The target was the microcin-D immunity protein of Enterobacteriaceae: MSIKLIDLARQLVSSKISADDFENQFFKSWRDEGKSGQLAKDSKDIGDCAAEIFILADCYTPDSVRRESELDADGLRKEVKATLEKFHLL

The starting binder was a nanobody (VHH) of 118 residues: QGQLVESGGGLVQPGGSLRLSCADAGDLFVLGKMAWYRQAPGKERELVARITILGITAYADFVKGRFTISRDNAKSTLYLQMNSLKPEDTAMYYCARRSIDPGYSYYWGQGTRVTVSA

Predicted complex (target, then binder):
Amino acid sequence: MSIKLIDLARQLVSSKISADDFENQFFKSWRDEGKSGQLAKDSKDIGDCAAEIFILADCYTPDSVRRESELDADGLRKEVKATLEKFHLL
Amino acid sequence: QGQLVESGGGLVQPGGSLRLSCADAGDLFVLGKMAWYRQAPGKERELVARITILGITAYADFVKGRFTISRDNAKSTLYLQMNSLKPEDTAMYYCARRSIDPGYSYYWGQGTRVTVSA
Repeated sequence: MSIKLIDLARQLVSSKISADDFENQFFKSWRDEGKSGQLAKDSKDIGDCAAEIFILADCYTPDSVRRESELDADGLRKEVKATLEKFHLL
Repeated sequence: QGQLVESGGGLVQPGGSLRLSCADAGDLFVLGKMAWYRQAPGKERELVARITILGITAYADFVKGRFTISRDNAKSTLYLQMNSLKPEDTAMYYCARRSIDPGYSYYWGQGTRVTVSA
């Protein structure tokens, strides 16, 4: 369920989990919810927020050398926080 | 986790082409960030190309438009199309997928050898 995905994002923003742990848990949870059909049952706002965060997580790299379109851990936290604020889910 | 199996390496003349493939039977291929690395004798392993889940690509500077990374999610297969090959491209080429294990960045394949010589 996308509430779990939003809660993972909140944990990232509050630094309760690392960016690497967030990346791993977010994509695993996304796949698990897709398999069960739980993603299709989310409200539009929660689903849209989770989809934007998916794009941000996909842009994250732990590598020290990265493209301009890629995010480091601090950039990921900043963009995820802004997305949660945009959807009033912070 | 799945296993990564590379193929498509071999001996090719300078200026030639090869297409490397990497099969991943893992449940996470579709949601896995993928990469190609290479290691020449006596050198450290270095990034060649990476591709995100949504298909955003990045290439090392030495690639200079000669190689193209791509993925086919229906076949759980990663590709590297290598054109205009040079002797400097001689190396063992490794497929890599983002690890879900703490403390590891990637799962690695066994590698496929590419030799570019006259």

The site on the target combined two helical stretches and a loop. The helices supplied the hydrophobic F27, W30, F54 and I55, the acidic E23 and D58, and the basic R31 and K35. The loop, from Y60 to E70, added further acids, including D63 and E70. The nanobody met this surface with its three binding loops, CDR1, CDR2 and CDR3.

All structures and binding outcomes described here came from computational prediction, and none was measured. Residues are numbered sequentially along each chain, without an antibody numbering scheme. Each mutant was made from, and compared with, the best design up to that point, called the working design.

## Mutant 1: position 50

Substituting R to Y at position 50, in CDR2, was predicted to diminish binding greatly. The arginine had formed salt bridges with target D63 and E70 and a hydrogen bond to the backbone of target V65. With tyrosine, the nanobody could not be placed reliably, probably because a neutral ring cannot replace a positive charge between two acids. R50 was retained.

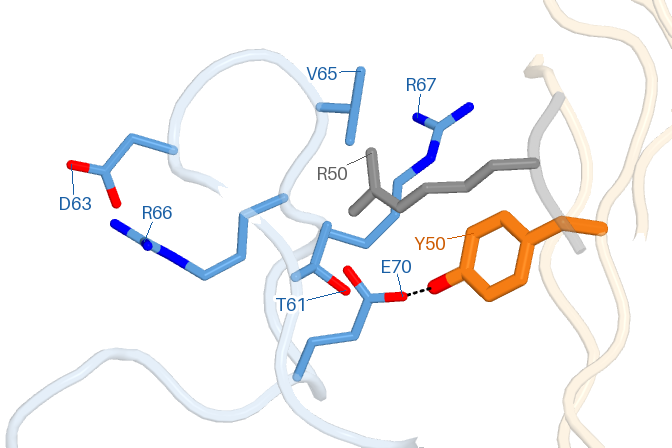
R to Y at position 50, with the old side chain in gray, the new one in orange, and target residues including D63, V65 and E70 in blue. Only one of the repeated predictions is pictured each time, with dashes for its possible hydrogen bonds; only those that persist from model to model count as bonds in the text.

## Mutant 2: positions 56, 98 and 100

This mutant combined I to R at position 56 in CDR2 with R to K at position 98 and I to Y at position 100 in CDR3, and it came out ahead in the prediction. Binder I100 had only grazed target N24, whereas Y100 lay against target E23, N24 and F27. Binder R56 made firmer contact with target C59 than the isoleucine had. Position 98 traded its salt bridges to target D20 and E23 for a hydrogen bond to N24.

The broad tyrosine ring plausibly helped by covering more surface, although no substitution was tested alone. All three entered the working design.

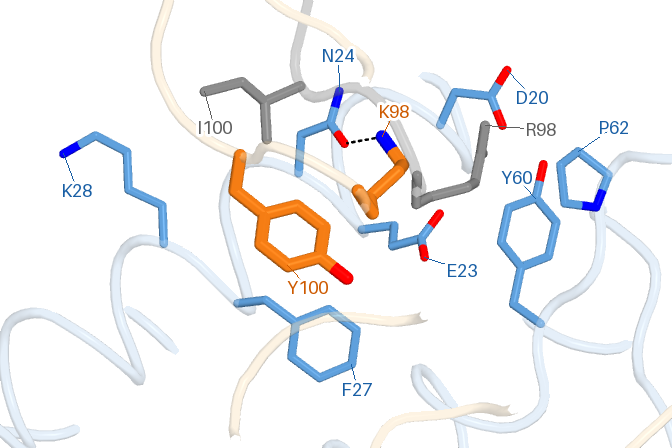
R to K at position 98 and I to Y at position 100, near target D20, E23, N24 and F27.

## Mutant 3: positions 33 and 50

With K to Y at position 33 in CDR1 and R to V at position 50, the nanobody was predicted to bind far more weakly. Binder K33 had paired with target E23 and donated hydrogen bonds to the target backbone at A57, D58 and Y60. No dependable complex emerged, likely because two positive charges facing an acidic surface had gone at once. Neither substitution was kept.

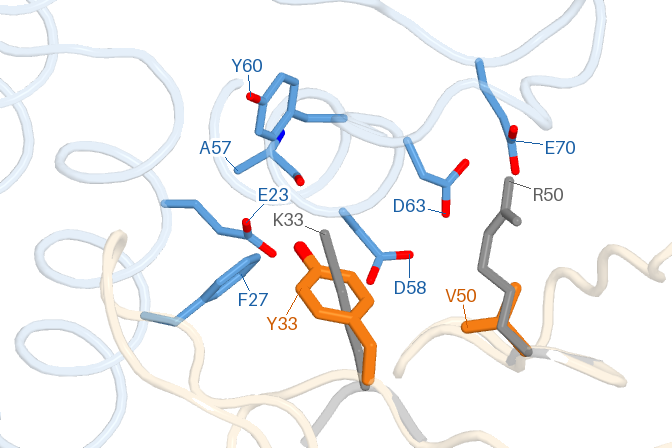
K to Y at position 33 and R to V at position 50, laid onto the earlier pose beside target E23, D58, D63 and E70.

## Mutant 4: positions 58 and 98

Pairing A to W at position 58 in CDR2 with K to S at position 98 was predicted to diminish binding. The alanine had sat at the edge of target R67 and E70, and the much larger tryptophan found no lasting contact. Serine lacked the lysine's hydrogen bond to target N24, and binder Y100 lost its contact with target F27. Either substitution could have been responsible, and both were dropped.

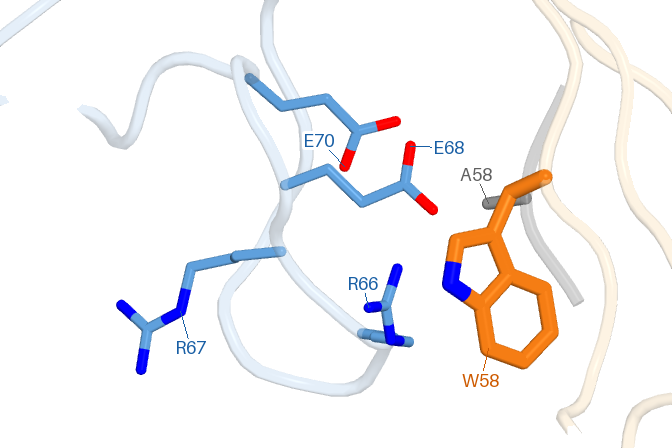
A to W at position 58, beside target R66, R67, E68 and E70.

## Mutant 5: position 28

Changing L to D at position 28, in CDR1, left predicted binding about the same. Both side chains rested against target R31, and the aspartate added a salt bridge to it. A new ion pair may bring little, since both charges must shed water to meet. The working design kept its leucine.

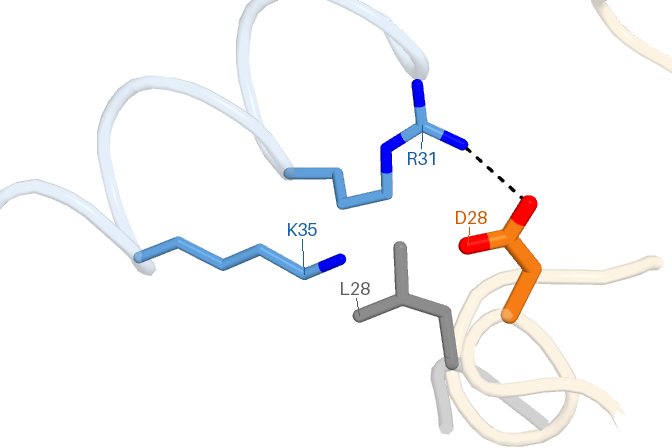
L to D at position 28, with target R31 and K35.

## Mutant 6: position 33

The single substitution K to H at position 33 came out far behind in the prediction. The mutant had no reliable placement on the target. Histidine is shorter than lysine and mostly uncharged, so it presumably could not pair with target E23 while also reaching three backbone carbonyls. This mutant isolated the importance of binder K33, which stayed.

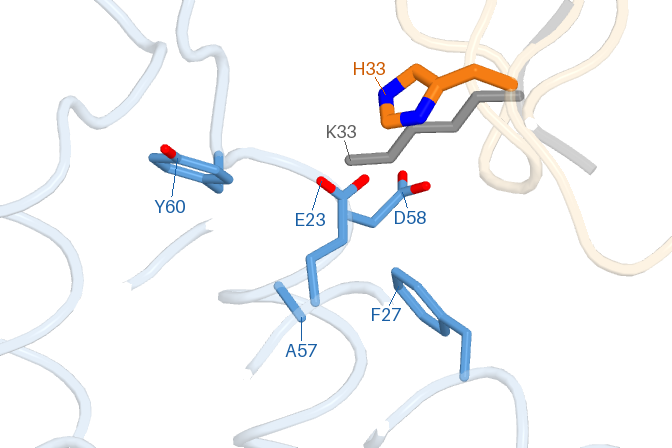
K to H at position 33, laid onto the earlier pose near target E23, A57, D58 and Y60.

## Mutant 7: positions 33 and 58

Together, K to Y at position 33 and A to Y at position 58 were predicted to diminish binding sharply. The complex was too uncertain for new contacts to be read. Given mutant 6, losing the lysine's salt bridge and hydrogen bonds was probably explanation enough, leaving the effect of binder Y58 unknown. The working design was unchanged.

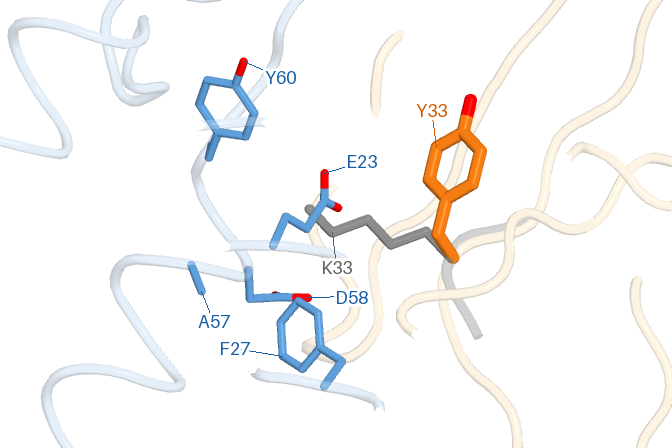
K to Y at position 33, overlaid on the earlier pose with target E23, F27, D58 and Y60.

## Mutant 8: positions 28, 50 and 56

A mutant carrying L to I at position 28, R to Y at position 50 and R to L at position 56 was predicted to bind much more weakly and was discarded. As in mutant 1, no convincing bound arrangement was found. Removing the bridges from binder R50 to target D63 and E70 was the likeliest cause, and the other two substitutions could not be judged separately.

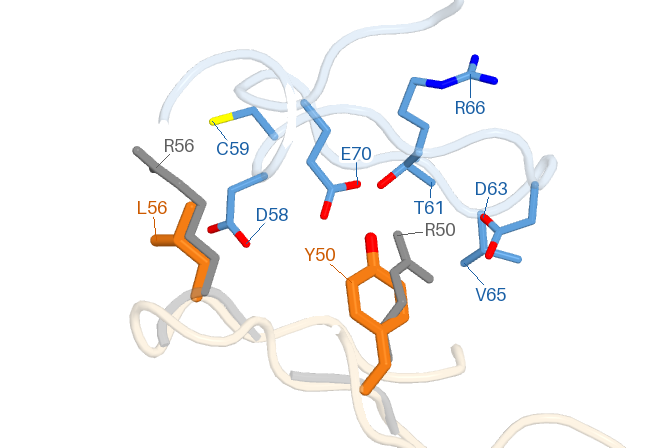
R to Y at position 50 and R to L at position 56, laid onto the earlier pose near target C59, D63 and E70.

## Mutant 9: position 53

The substitution I to N at position 53, in CDR2, came out behind in the prediction. Isoleucine had touched both target F27 and F54 while its backbone hydrogen-bonded to target D58. Asparagine kept the backbone bond and the F54 contact and added a hydrogen bond to D58, but lost F27. The extra polar bond apparently did not repay the loss of hydrophobic packing against the aromatic pair, and I53 remained.

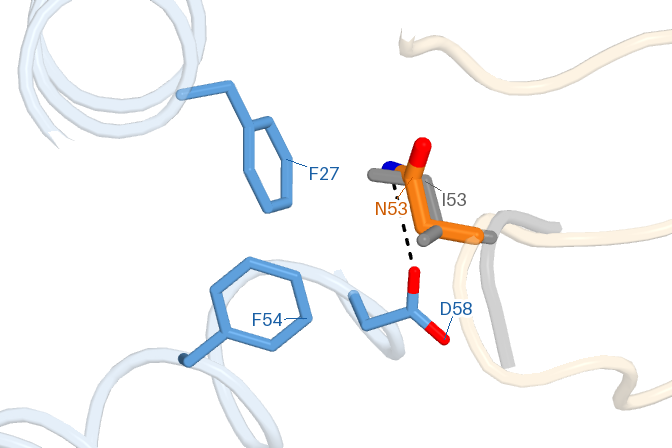
I to N at position 53, with target F27, F54 and D58.

## Mutant 10: positions 28, 33 and 53

Combining L to G at position 28, K to V at position 33 and I to V at position 53 was predicted to diminish binding severely. Each substitution shortened an interface side chain, and the nanobody no longer docked with any certainty. Valine offers neither the charge nor the hydrogen bonds of binder K33, which probably mattered most. None was carried forward.

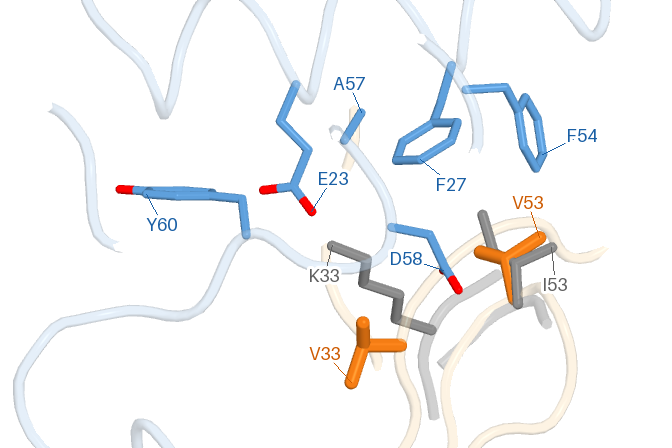
K to V at position 33 and I to V at position 53, among target E23, F27, F54 and D58.

## Mutant 11: position 52

With T to S at position 52, in CDR2, the mutant came out level in the prediction. Serine preserved the hydrogen bond to target D58 but lost the threonine's packing against it, suggesting that the extra methyl group contributed little. T52 stayed in the working design.

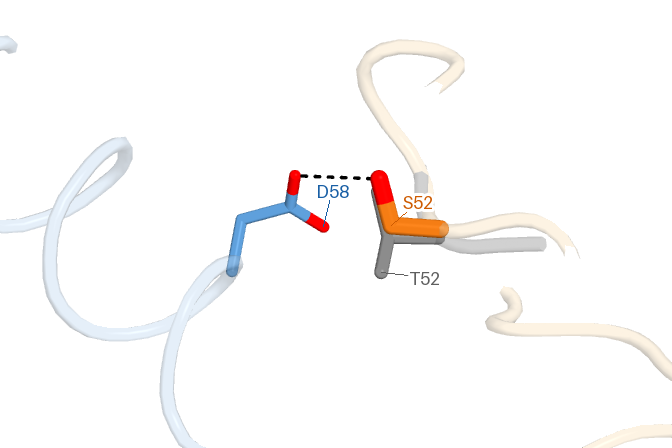
T to S at position 52, next to target D58.

## Mutant 12: position 34

Substituting M to L at position 34, in CDR1, made no clear difference to predicted binding. Neither side chain engaged the target consistently. Elsewhere, binder R50 and A58 gained contacts with target T61 and V65 respectively, while binder T52 lost its packing on target D58 and binder K98 its bond to target N24. These shifts may have offset one another. The methionine was kept.

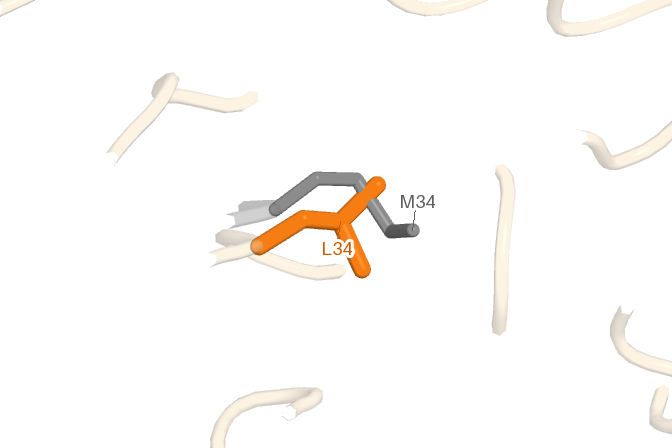
M to L at position 34, with no target residue near enough to be drawn.

## Mutant 13: position 27

The mutant with D to L at position 27, in CDR1, was predicted to bind about as tightly as the working design. The aspartate's salt bridge to target K35 gave way to a glancing contact, so that ion pair appeared dispensable. The substitution was not adopted.

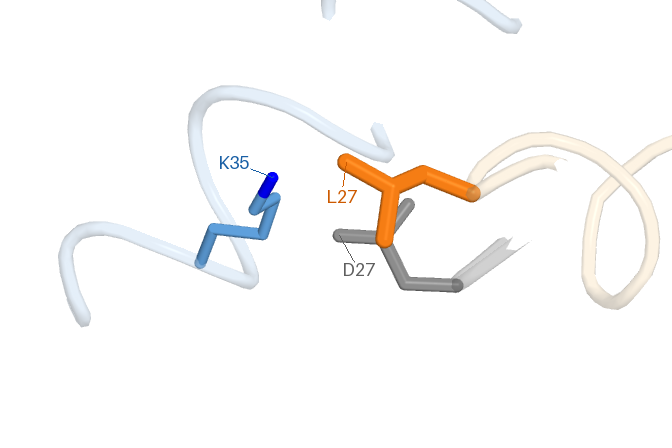
D to L at position 27, next to target K35.

## Mutant 14: position 58

Changing A to G at position 58 was predicted to boost binding. Alanine had only brushed target R67 and E70, and glycine only brushed V65, so the gains lay elsewhere. Binder R50 now packed against target T61 and V65, and binder K33 against target E23, although binder T52 lost its packing on target D58. Removing a methyl group may have let the target loop settle closer around R50. G58 joined the working design.

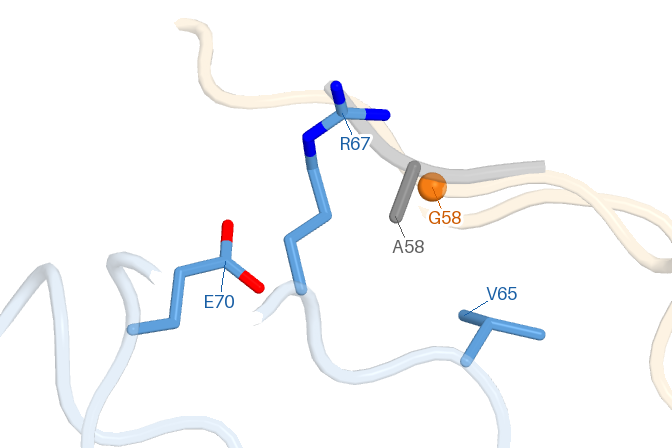
A to G at position 58, near target V65, R67 and E70.

## Mutant 15: positions 33 and 100

K to Y at position 33, together with Y to W at position 100, put this mutant far behind in the prediction. The lysine's network at target E23, A57, D58 and Y60 was removed, along with the tyrosine lying on target F27, and no trustworthy complex remained. The lysine's loss probably masked whatever tryptophan did. Both substitutions were set aside.

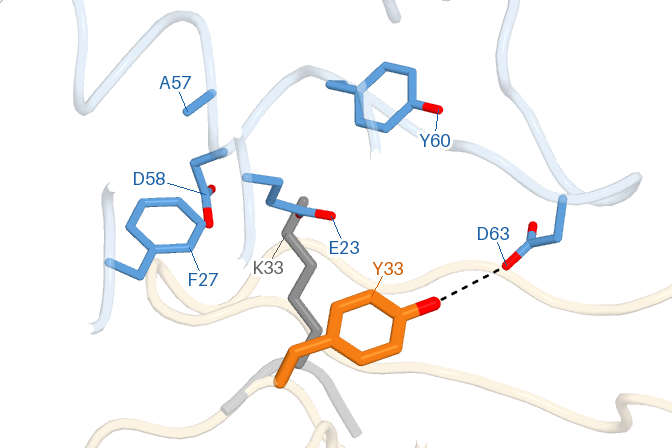
K to Y at position 33, near target E23, D58, Y60 and D63.

## Mutant 16: positions 33, 54 and 56

Three conservative substitutions, K to R at position 33, L to V at position 54 and R to K at position 56, were together predicted to diminish binding greatly. The bound arrangement became uncertain. Arginine kept the charge at position 33, but its broad, flat tip may not have fitted where lysine's compact one did. Shortening binder L54, in CDR2, could also have cost its packing on target F54, I55 and D58. The causes could not be separated, and the working design stood.

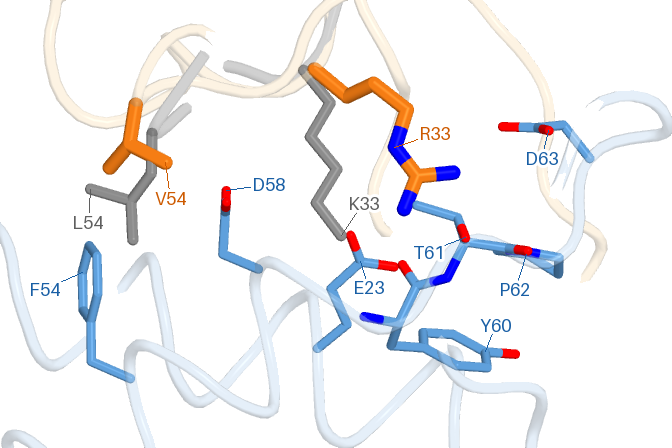
K to R at position 33 and L to V at position 54, laid onto the earlier pose near target E23, F54, D58 and Y60.

## Mutant 17: positions 28 and 32

With L to D at position 28 and G to S at position 32, both in CDR1, the nanobody was predicted to bind more tightly. Binder L28 had no persistent contact in this working design, whereas D28 lay against target R31 and formed a salt bridge with it. Position 32 made no lasting target contact before or after, yet binder L31 gained packing on target W30, and binder I53 on target F54.

Because D28 alone had been neutral in mutant 5, serine may have helped by restraining the loop. The background had also changed since then, so the credit remained uncertain. Both substitutions were carried forward.

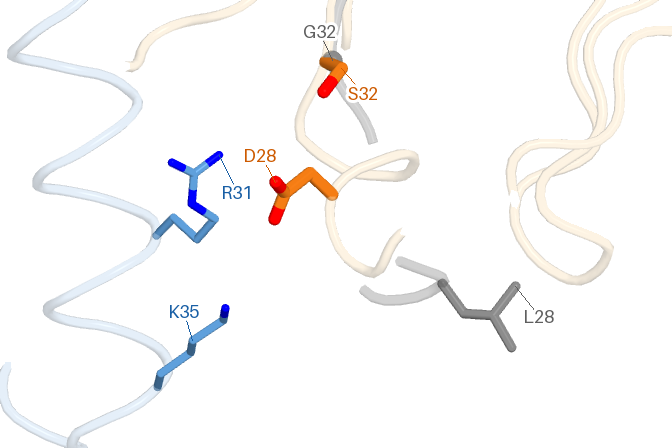
L to D at position 28 and G to S at position 32, with the old binder laid onto the new pose beside target R31 and K35.

## Mutant 18: positions 53 and 56

The combination of I to Y at position 53 and R to G at position 56 came out far behind in the prediction. Tyrosine kept the contact with target F54 and the backbone bond to D58, but lost F27. Glycine gave up the arginine's packing on target C59 and the salt bridge it had by then formed with D58. Binder L31 also came away from target W30 and F54, suggesting that the disturbance spread to CDR1. Neither substitution could be blamed alone, and neither was kept.

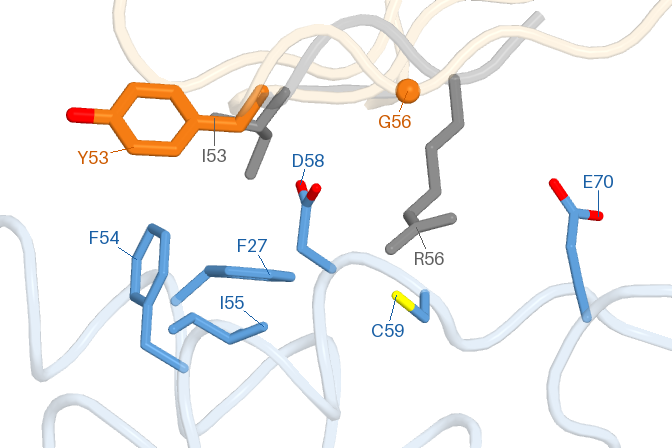
I to Y at position 53 and R to G at position 56, with target F27, F54, D58 and C59.

## The resulting design

The best design overall was mutant 17: QGQLVESGGGLVQPGGSLRLSCADAGDDFVLSKMAWYRQAPGKERELVARITILGRTGYADFVKGRFTISRDNAKSTLYLQMNSLKPEDTAMYYCARKSYDPGYSYYWGQGTRVTVSA

It differed from the start by D28, S32, R56, G58, K98 and Y100. It was predicted to bind far more tightly than the starting nanobody, with a confidently modelled interface.

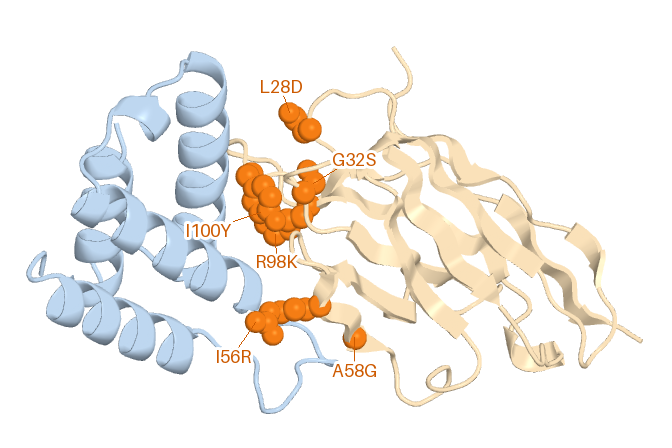
The whole final complex, with the target in pale blue, the binder in pale orange, and side chains that differ from the start as orange spheres.

## What this target wanted

Above all, the predictions favored two well-placed positive charges on the binder: lysine at position 33, facing target E23 and the backbone of A57, D58 and Y60, and arginine at position 50, bridging target D63 and E70. Every mutant that replaced either fell far behind.

Around these, the favored design set hydrophobic side chains against the target's aromatic rings: binder L31 on target W30 and F54, I53 on F27 and F54, L54 on F54, and Y100 on F27. It surrounded target D58 with a hydroxyl at binder position 52, the backbone of positions 53 and 54, and arginine at 56. The predictions also favored glycine at binder position 58 and the pairing of aspartate at 28 with serine at 32, while tolerating the substitutions tried at 27, 34 and 52.

They argued against asparagine at binder position 53. Less certainly, since these came only in combinations, they also argued against large rings at 53 or 58 and against trimming the side chains at 56 or 98 to glycine or serine.